Researcher: The target is an archaeal glutaredoxin domain-containing protein, with this sequence: MKKTILFVMPSCDKCIDIKRYFDEKNISYKLYNIATIEGMDEFKRIYNKIKDQIKHNPDGSVCIPVVLFFDDKENLINAANSLDEVKRITEHASLRELNQG

The starting design is an 89-residue minibinder: DEEEVSEEEARFLLELLAYVLALVLFRRLKASPEGVEDFFEVYSEFRKNRRKITRRAVRRYLRRYGIDFREVLREFLRENPGKYRRFAQ

Co-folded model of the target and the binder:
Amino acid sequence: MKKTILFVMPSCDKCIDIKRYFDEKNISYKLYNIATIEGMDEFKRIYNKIKDQIKHNPDGSVCIPVVLFFDDKENLINAANSLDEVKRITEHASLRELNQG
Amino acid sequence: DEEEVSEEEARFLLELLAYVLALVLFRRLKASPEGVEDFFEVYSEFRKNRRKITRRAVRRYLRRYGIDFREVLREFLRENPGKYRRFAQ
């Protein structure tokens, strides 16, 4: 069972675009606002697993939004920081499933 | 001693710390692996010992990193309008 997580901050236009895309495509996802207790708890819990696969700015800060795609065994398959990357990942997954059918 | 905070104030201070950590992670402070993991450790200590979290303790921690408590509180309240208004002082 696949799991998709979207980490956002307040006042993030790119985050809104990705949320809209997921909603339009009926893609199930869990939304975390990292500037809350719940969101920070979750991000801290998984940070070491994902830190080498997410983008950082030149100053070492983390690029937002952070979108994470996990397989049904909780292994990280892909990470994305932009709508274009999200589209590429989700469209390739859809094509693969049709070819398997 | 007698500095136990209410559950509501403890939640407020933890939410403020989460906001500060988000600022560290994404924009405002150097987000080196050392810096990020140090903030995670301190957040975990406050998270575990919620009743010991006080404005004084949080302010002291933020000062260690050059972060002004009043400045970040002002920004936090702007991003959370109406939610923690009673703690604006």

Where do they meet?

Modeller: Binder helices 1 and 2 cover a helical stretch of the target, including I37, M40, F43 and K44, and reach loops carrying M9, I34 and V62. All structures and binding effects here are computed predictions, with no experimental measurements behind them. Each variant is compared with the parent, the best design so far.

Researcher: In helix 1, L25 touches target F43 and V62, with a backbone hydrogen bond to V62, while F26 lies against target M9, I34, V62, C63 and I64. What do L25T and F26W do together?

Modeller: Predicted binding is reduced. T25 keeps only its packing against V62, W26 reaches only M9, and binder Y43 loses target K44. Threonine may offer too little nonpolar surface, or tryptophan may fit poorly; the pair doesn't separate these.

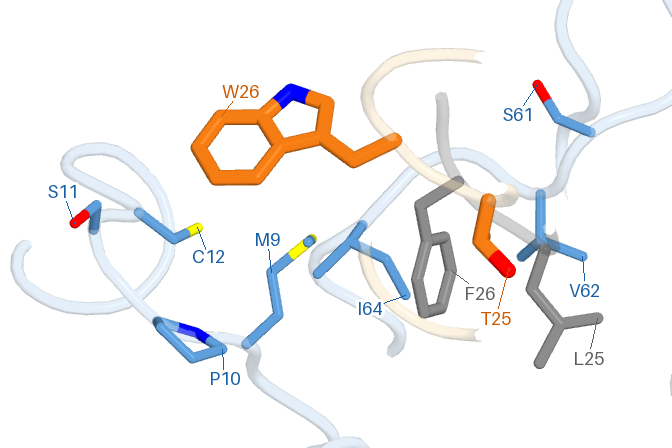
L25T and F26W near target M9, V62 and I64, with old side chains gray, new ones orange and target residues blue. The close-ups each come from a single predicted structure, whose polar contacts are dashed; the discussion ignores those that don't recur across predictions.

Researcher: Also in helix 1, A18 contacts target T36 and M40, and L21 contacts M40. What about A18R with L21R?

Modeller: Predicted binding is greatly reduced, and no reliable complex emerges. Long, charged side chains are probably hard to bury against a nonpolar methionine.

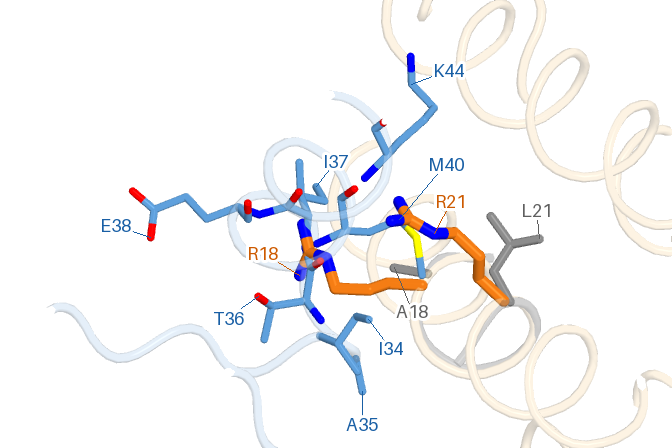
A18R and L21R overlaid on the parent's pose, near target T36, I37 and M40.

Researcher: And L25I alone, at the leucine touching target F43 and V62?

Modeller: That leaves predicted binding essentially unchanged. I25 trades F43 for target M40 and keeps V62, including the hydrogen bond. Binder F26, R27 and R28 pick up target F43, M9 and D59, respectively, without net benefit. Isoleucine seems an equivalent hydrophobic filler, and the starting design remains the parent.

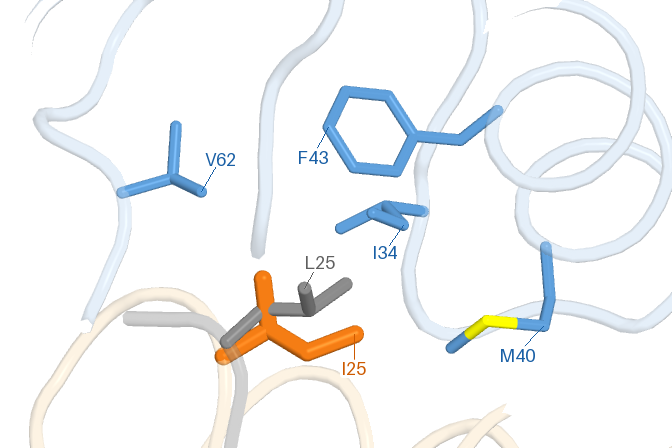
L25I among target I34, M40, F43 and V62.

Researcher: Helix 1's A22 sits against target I34 and A35, and F26 against the patch around M9 and I64. How does A22F with F26W fare?

Modeller: Predicted binding is sharply reduced, with no trustworthy placement of the binder. Enlarging side chains on adjacent helical turns may keep the helix from settling onto the target.

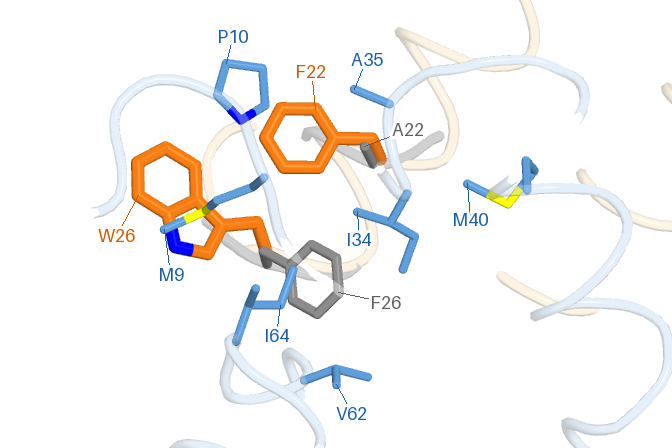
A22F and F26W near target M9, I34, A35 and I64.

Researcher: Suppose L25R and F26N replace the hydrophobic pair around target V62?

Modeller: There is a large reduction in predicted binding, and the pose is uncertain. Burying charged or polar groups without partners is costly, which may explain it, though either mutation could be responsible.

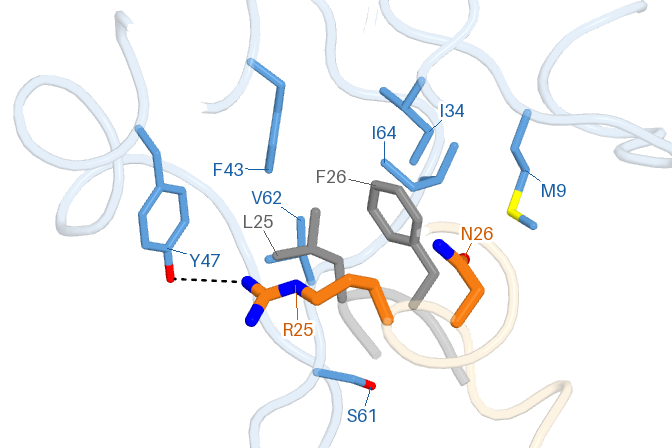
L25R and F26N near target M9, F43, V62 and I64.

Researcher: What about F26S alone, replacing the ring that contacts target M9, I34, V62, C63 and I64?

Modeller: Predicted binding is improved, and this becomes the parent. S26 touches only M9, and binder V36 loses target Y47, but binder R28 gains a hydrogen bond to the backbone of target P10. A smaller residue may let the neighboring loop settle better. The ring's many contacts were evidently dispensable in the model.

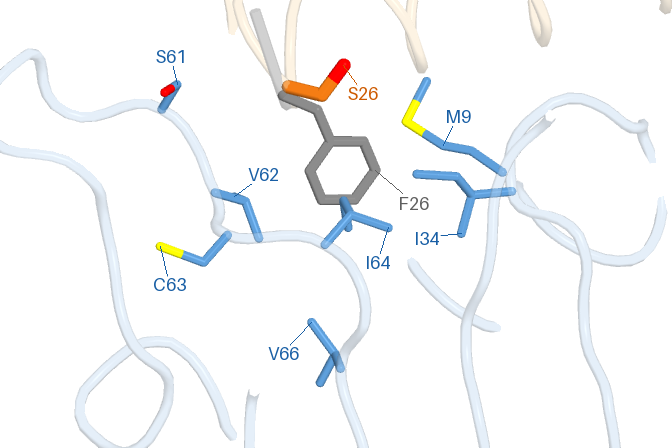
F26S near target M9, I34, V62 and I64.

Researcher: L21 touches target M40. So does Y43 in helix 2, which also hydrogen-bonds to target D41 and the I37 backbone. What comes of L21M with Y43R?

Modeller: Predicted binding is strongly reduced, and the binder has no dependable pose. I suspect losing tyrosine's combination of ring and hydroxyl matters more than the conservative methionine swap, but neither is isolated.

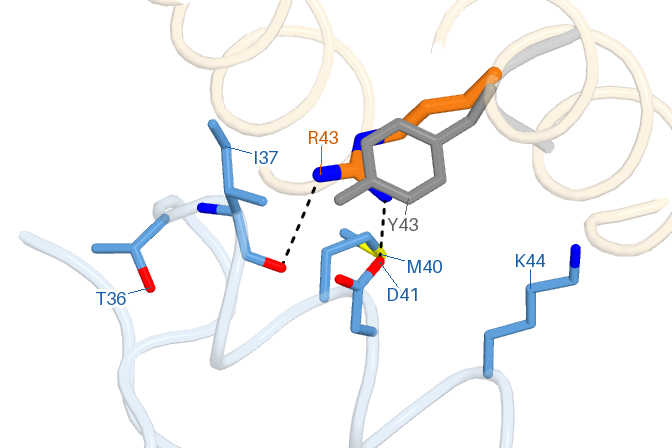
Y43R near target I37, M40, D41 and K44.

Researcher: Helix 1's E15 contacts target T36 and I37 and hydrogen-bonds to the I37 backbone. Loop residue R28 touches target M9 and bonds to the P10 and S11 backbone. What if we make E15M and R28I?

Modeller: The pair greatly reduces predicted binding, leaving the arrangement unresolved. Neither replacement can make the original side chain's hydrogen bonds, a plausible cause.

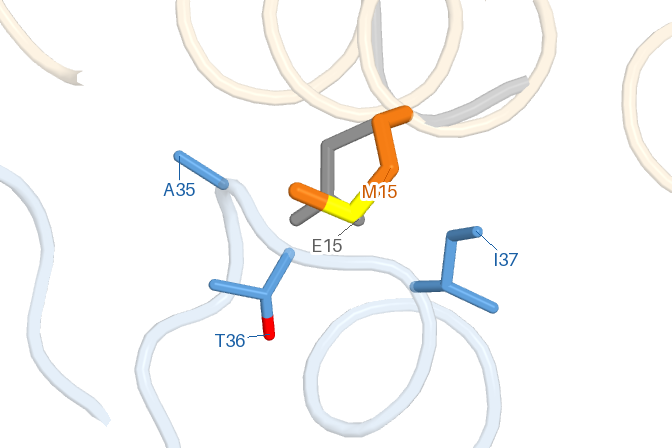
E15M beside target A35, T36 and I37.

Researcher: In the loop, R27 contacts target D59 and S61, forming a salt bridge with D59. V36 in helix 2 has no persistent contact. How about R27G with V36I?

Modeller: This improves predicted binding, so both mutations pass into the parent. G27 only grazes S61, and I36 brushes target Y47, G60 and V62. Binder L25 gains packing against target V62 and loses M40. These contacts hardly explain the gain; glycine may ease the loop's turn, or isoleucine may fill space better.

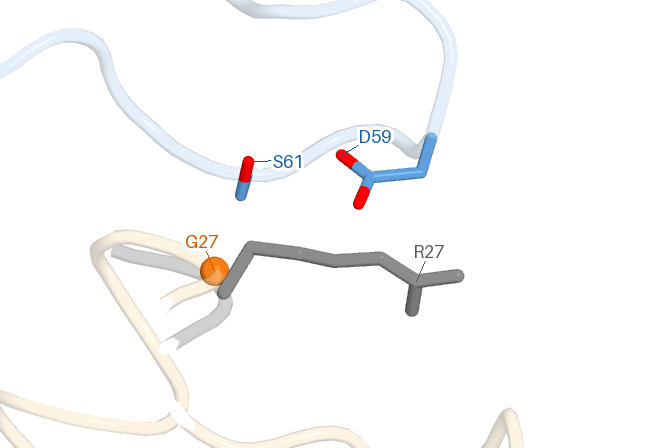
R27G near target D59 and S61.

Researcher: L25 rests on target F43 and V62, and helix 2's E37 forms a salt bridge with target K51. What do L25I and E37D give?

Modeller: Predicted binding is about unchanged. I25 adds target M40, and binder I36 settles against target Y47, while the shorter D37 only skims target Y47, N48 and K51. Either the effects cancel or all are small.

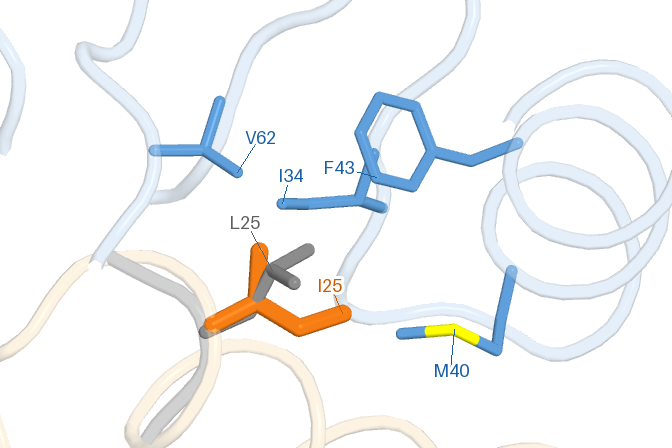
L25I with target I34, M40, F43 and V62.

Researcher: E15 has its contacts with target T36 and I37, and S44 in helix 2 hydrogen-bonds to target K44. And E15A with S44D?

Modeller: Again, predicted binding is effectively unchanged. A15 retains only packing against I37, D44 forms a salt bridge with K44, and binder I36 contacts target Y47. The new charge pair might offset the lost hydrogen bond, or that bond may matter little.

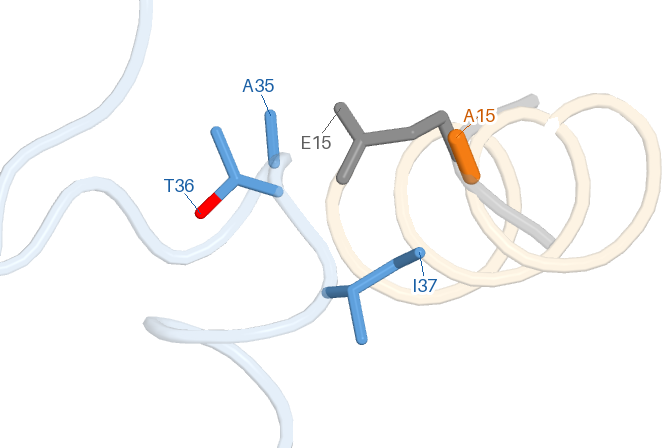
E15A next to target A35, T36 and I37.

Researcher: What about L21I, at the leucine on target M40, combined with E37D, at the glutamate paired with target K51?

Modeller: The variant leaves predicted binding largely unchanged. I21 still contacts M40, while D37 has no lasting partner. Similar size and hydrophobicity probably let isoleucine stand in for leucine.

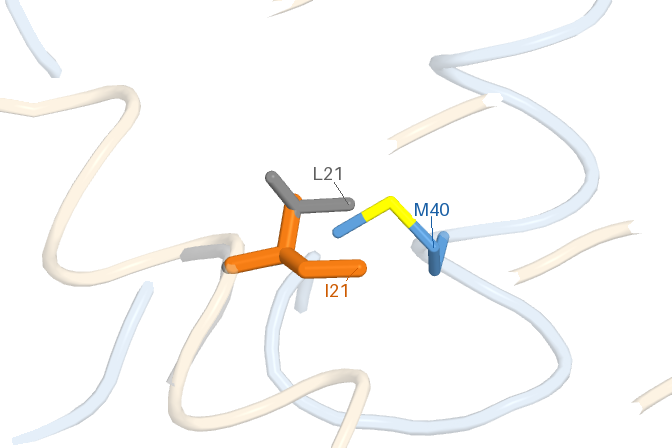
L21I beside target M40.

Researcher: With this parent, what does L25I do alone, where leucine meets target F43 and V62?

Modeller: Predicted binding stays about the same. I25 keeps both contacts and the backbone hydrogen bond, and adds target M40. The extra contact brings no evident benefit, suggesting either side chain fills the space adequately.

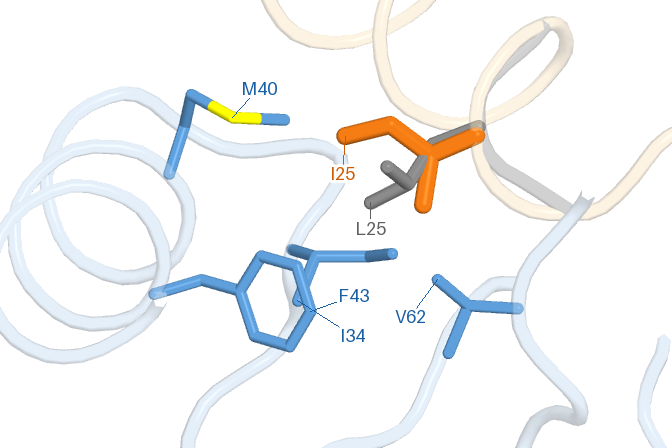
L25I surrounded by target I34, M40, F43 and V62.

Researcher: And E37D alone, shortening the partner of target K51?

Modeller: It makes no appreciable difference to predicted binding, although D37 loses the salt bridge. That pairing probably contributes little, as is common for charges exposed to water.

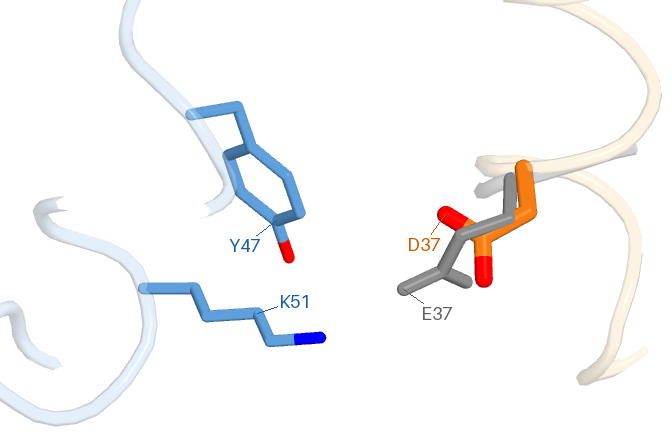
E37D near target Y47 and K51.

Researcher: L25 contacts target F43 and V62, while Y43 lies on target M40 and K44 and bonds to I37 and D41. What happens with L25R and Y43K?

Modeller: Predicted binding is heavily reduced, without a credible pose. Both mutations put positive charge against largely nonpolar surface. That fits the earlier variants containing L25R or Y43R, though these also carried other mutations.

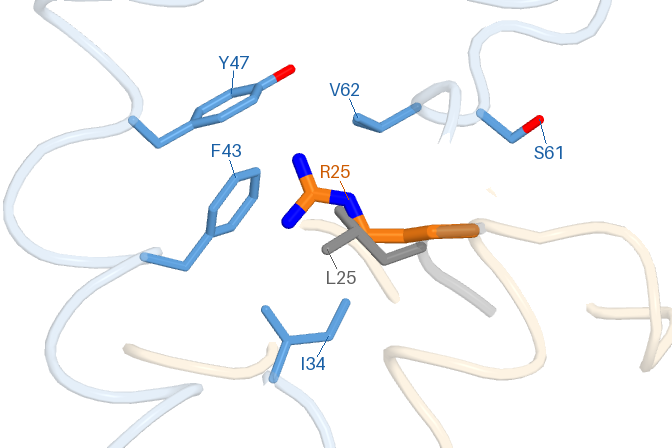
L25R overlaid on the parent's pose, near target F43, Y47 and V62.

Researcher: A22 touches target I34 and A35, and G27 grazes target S61. How do A22M and G27V fare?

Modeller: Predicted binding is much reduced. M22 reaches target M9 and P10 as well as I34 and A35, and V27 rests against S61, but binder E15 loses target T36 and its hydrogen bond to I37. Extra bulk at 22 may displace helix 1, as suspected with A22F, or valine may strain the loop.

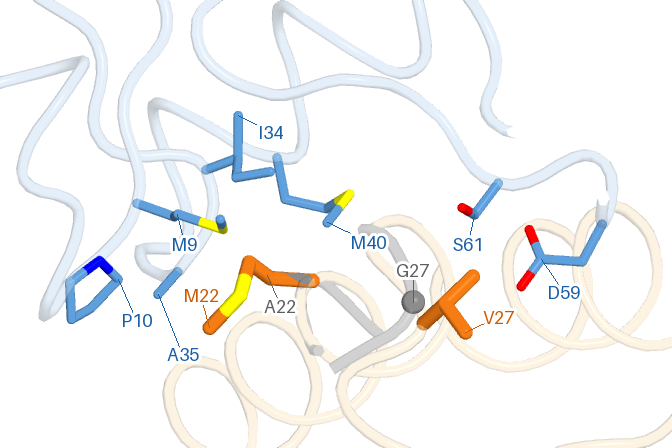
A22M and G27V near target M9, I34, A35 and S61.

Researcher: Which design is best overall?

Modeller: The one carrying F26S, R27G and V36I: DEEEVSEEEARFLLELLAYVLALVLSGRLKASPEGIEDFFEVYSEFRKNRRKITRRAVRRYLRRYGIDFREVLREFLRENPGKYRRFAQ

Its predicted binding is greatly improved over the start, and its interface is modelled with confidence.

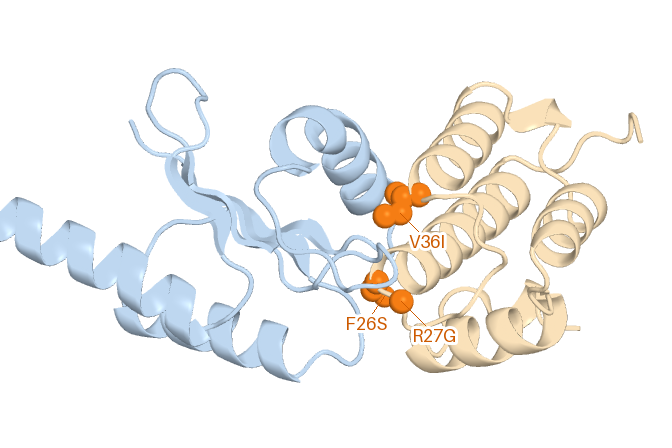
The whole final complex, target pale blue and binder pale orange, with side chains that differ from the start as orange spheres.

Researcher: So what does this target want from a binder?

Modeller: The predictions favor a nonpolar center over target M40, F43 and V62, supplied by binder A18, L21, L25 and F40, with isoleucine tolerated at 21 and 25. They favor small residues at 22 and 26, and glycine at 27 together with isoleucine at 36.

Around that center, the best model has binder Y43 hydrogen-bonding to target I37 and D41, R28 to the target's P10 and S11 backbone, and R47 and K30 pairing with target D41 and D59. F40, R47 and K30 were never varied, so their importance is inferred from contacts alone. The salt bridge from binder E37 appears optional.

The predictions argue against positive charge at binder 18, 21, 25 or 43, bulk at 22 or 26, and stripping the polar groups from 15 and 28 together, though these warnings rest mostly on paired mutations. They favor side chains that fit, since added contacts alone do not reliably improve predicted binding.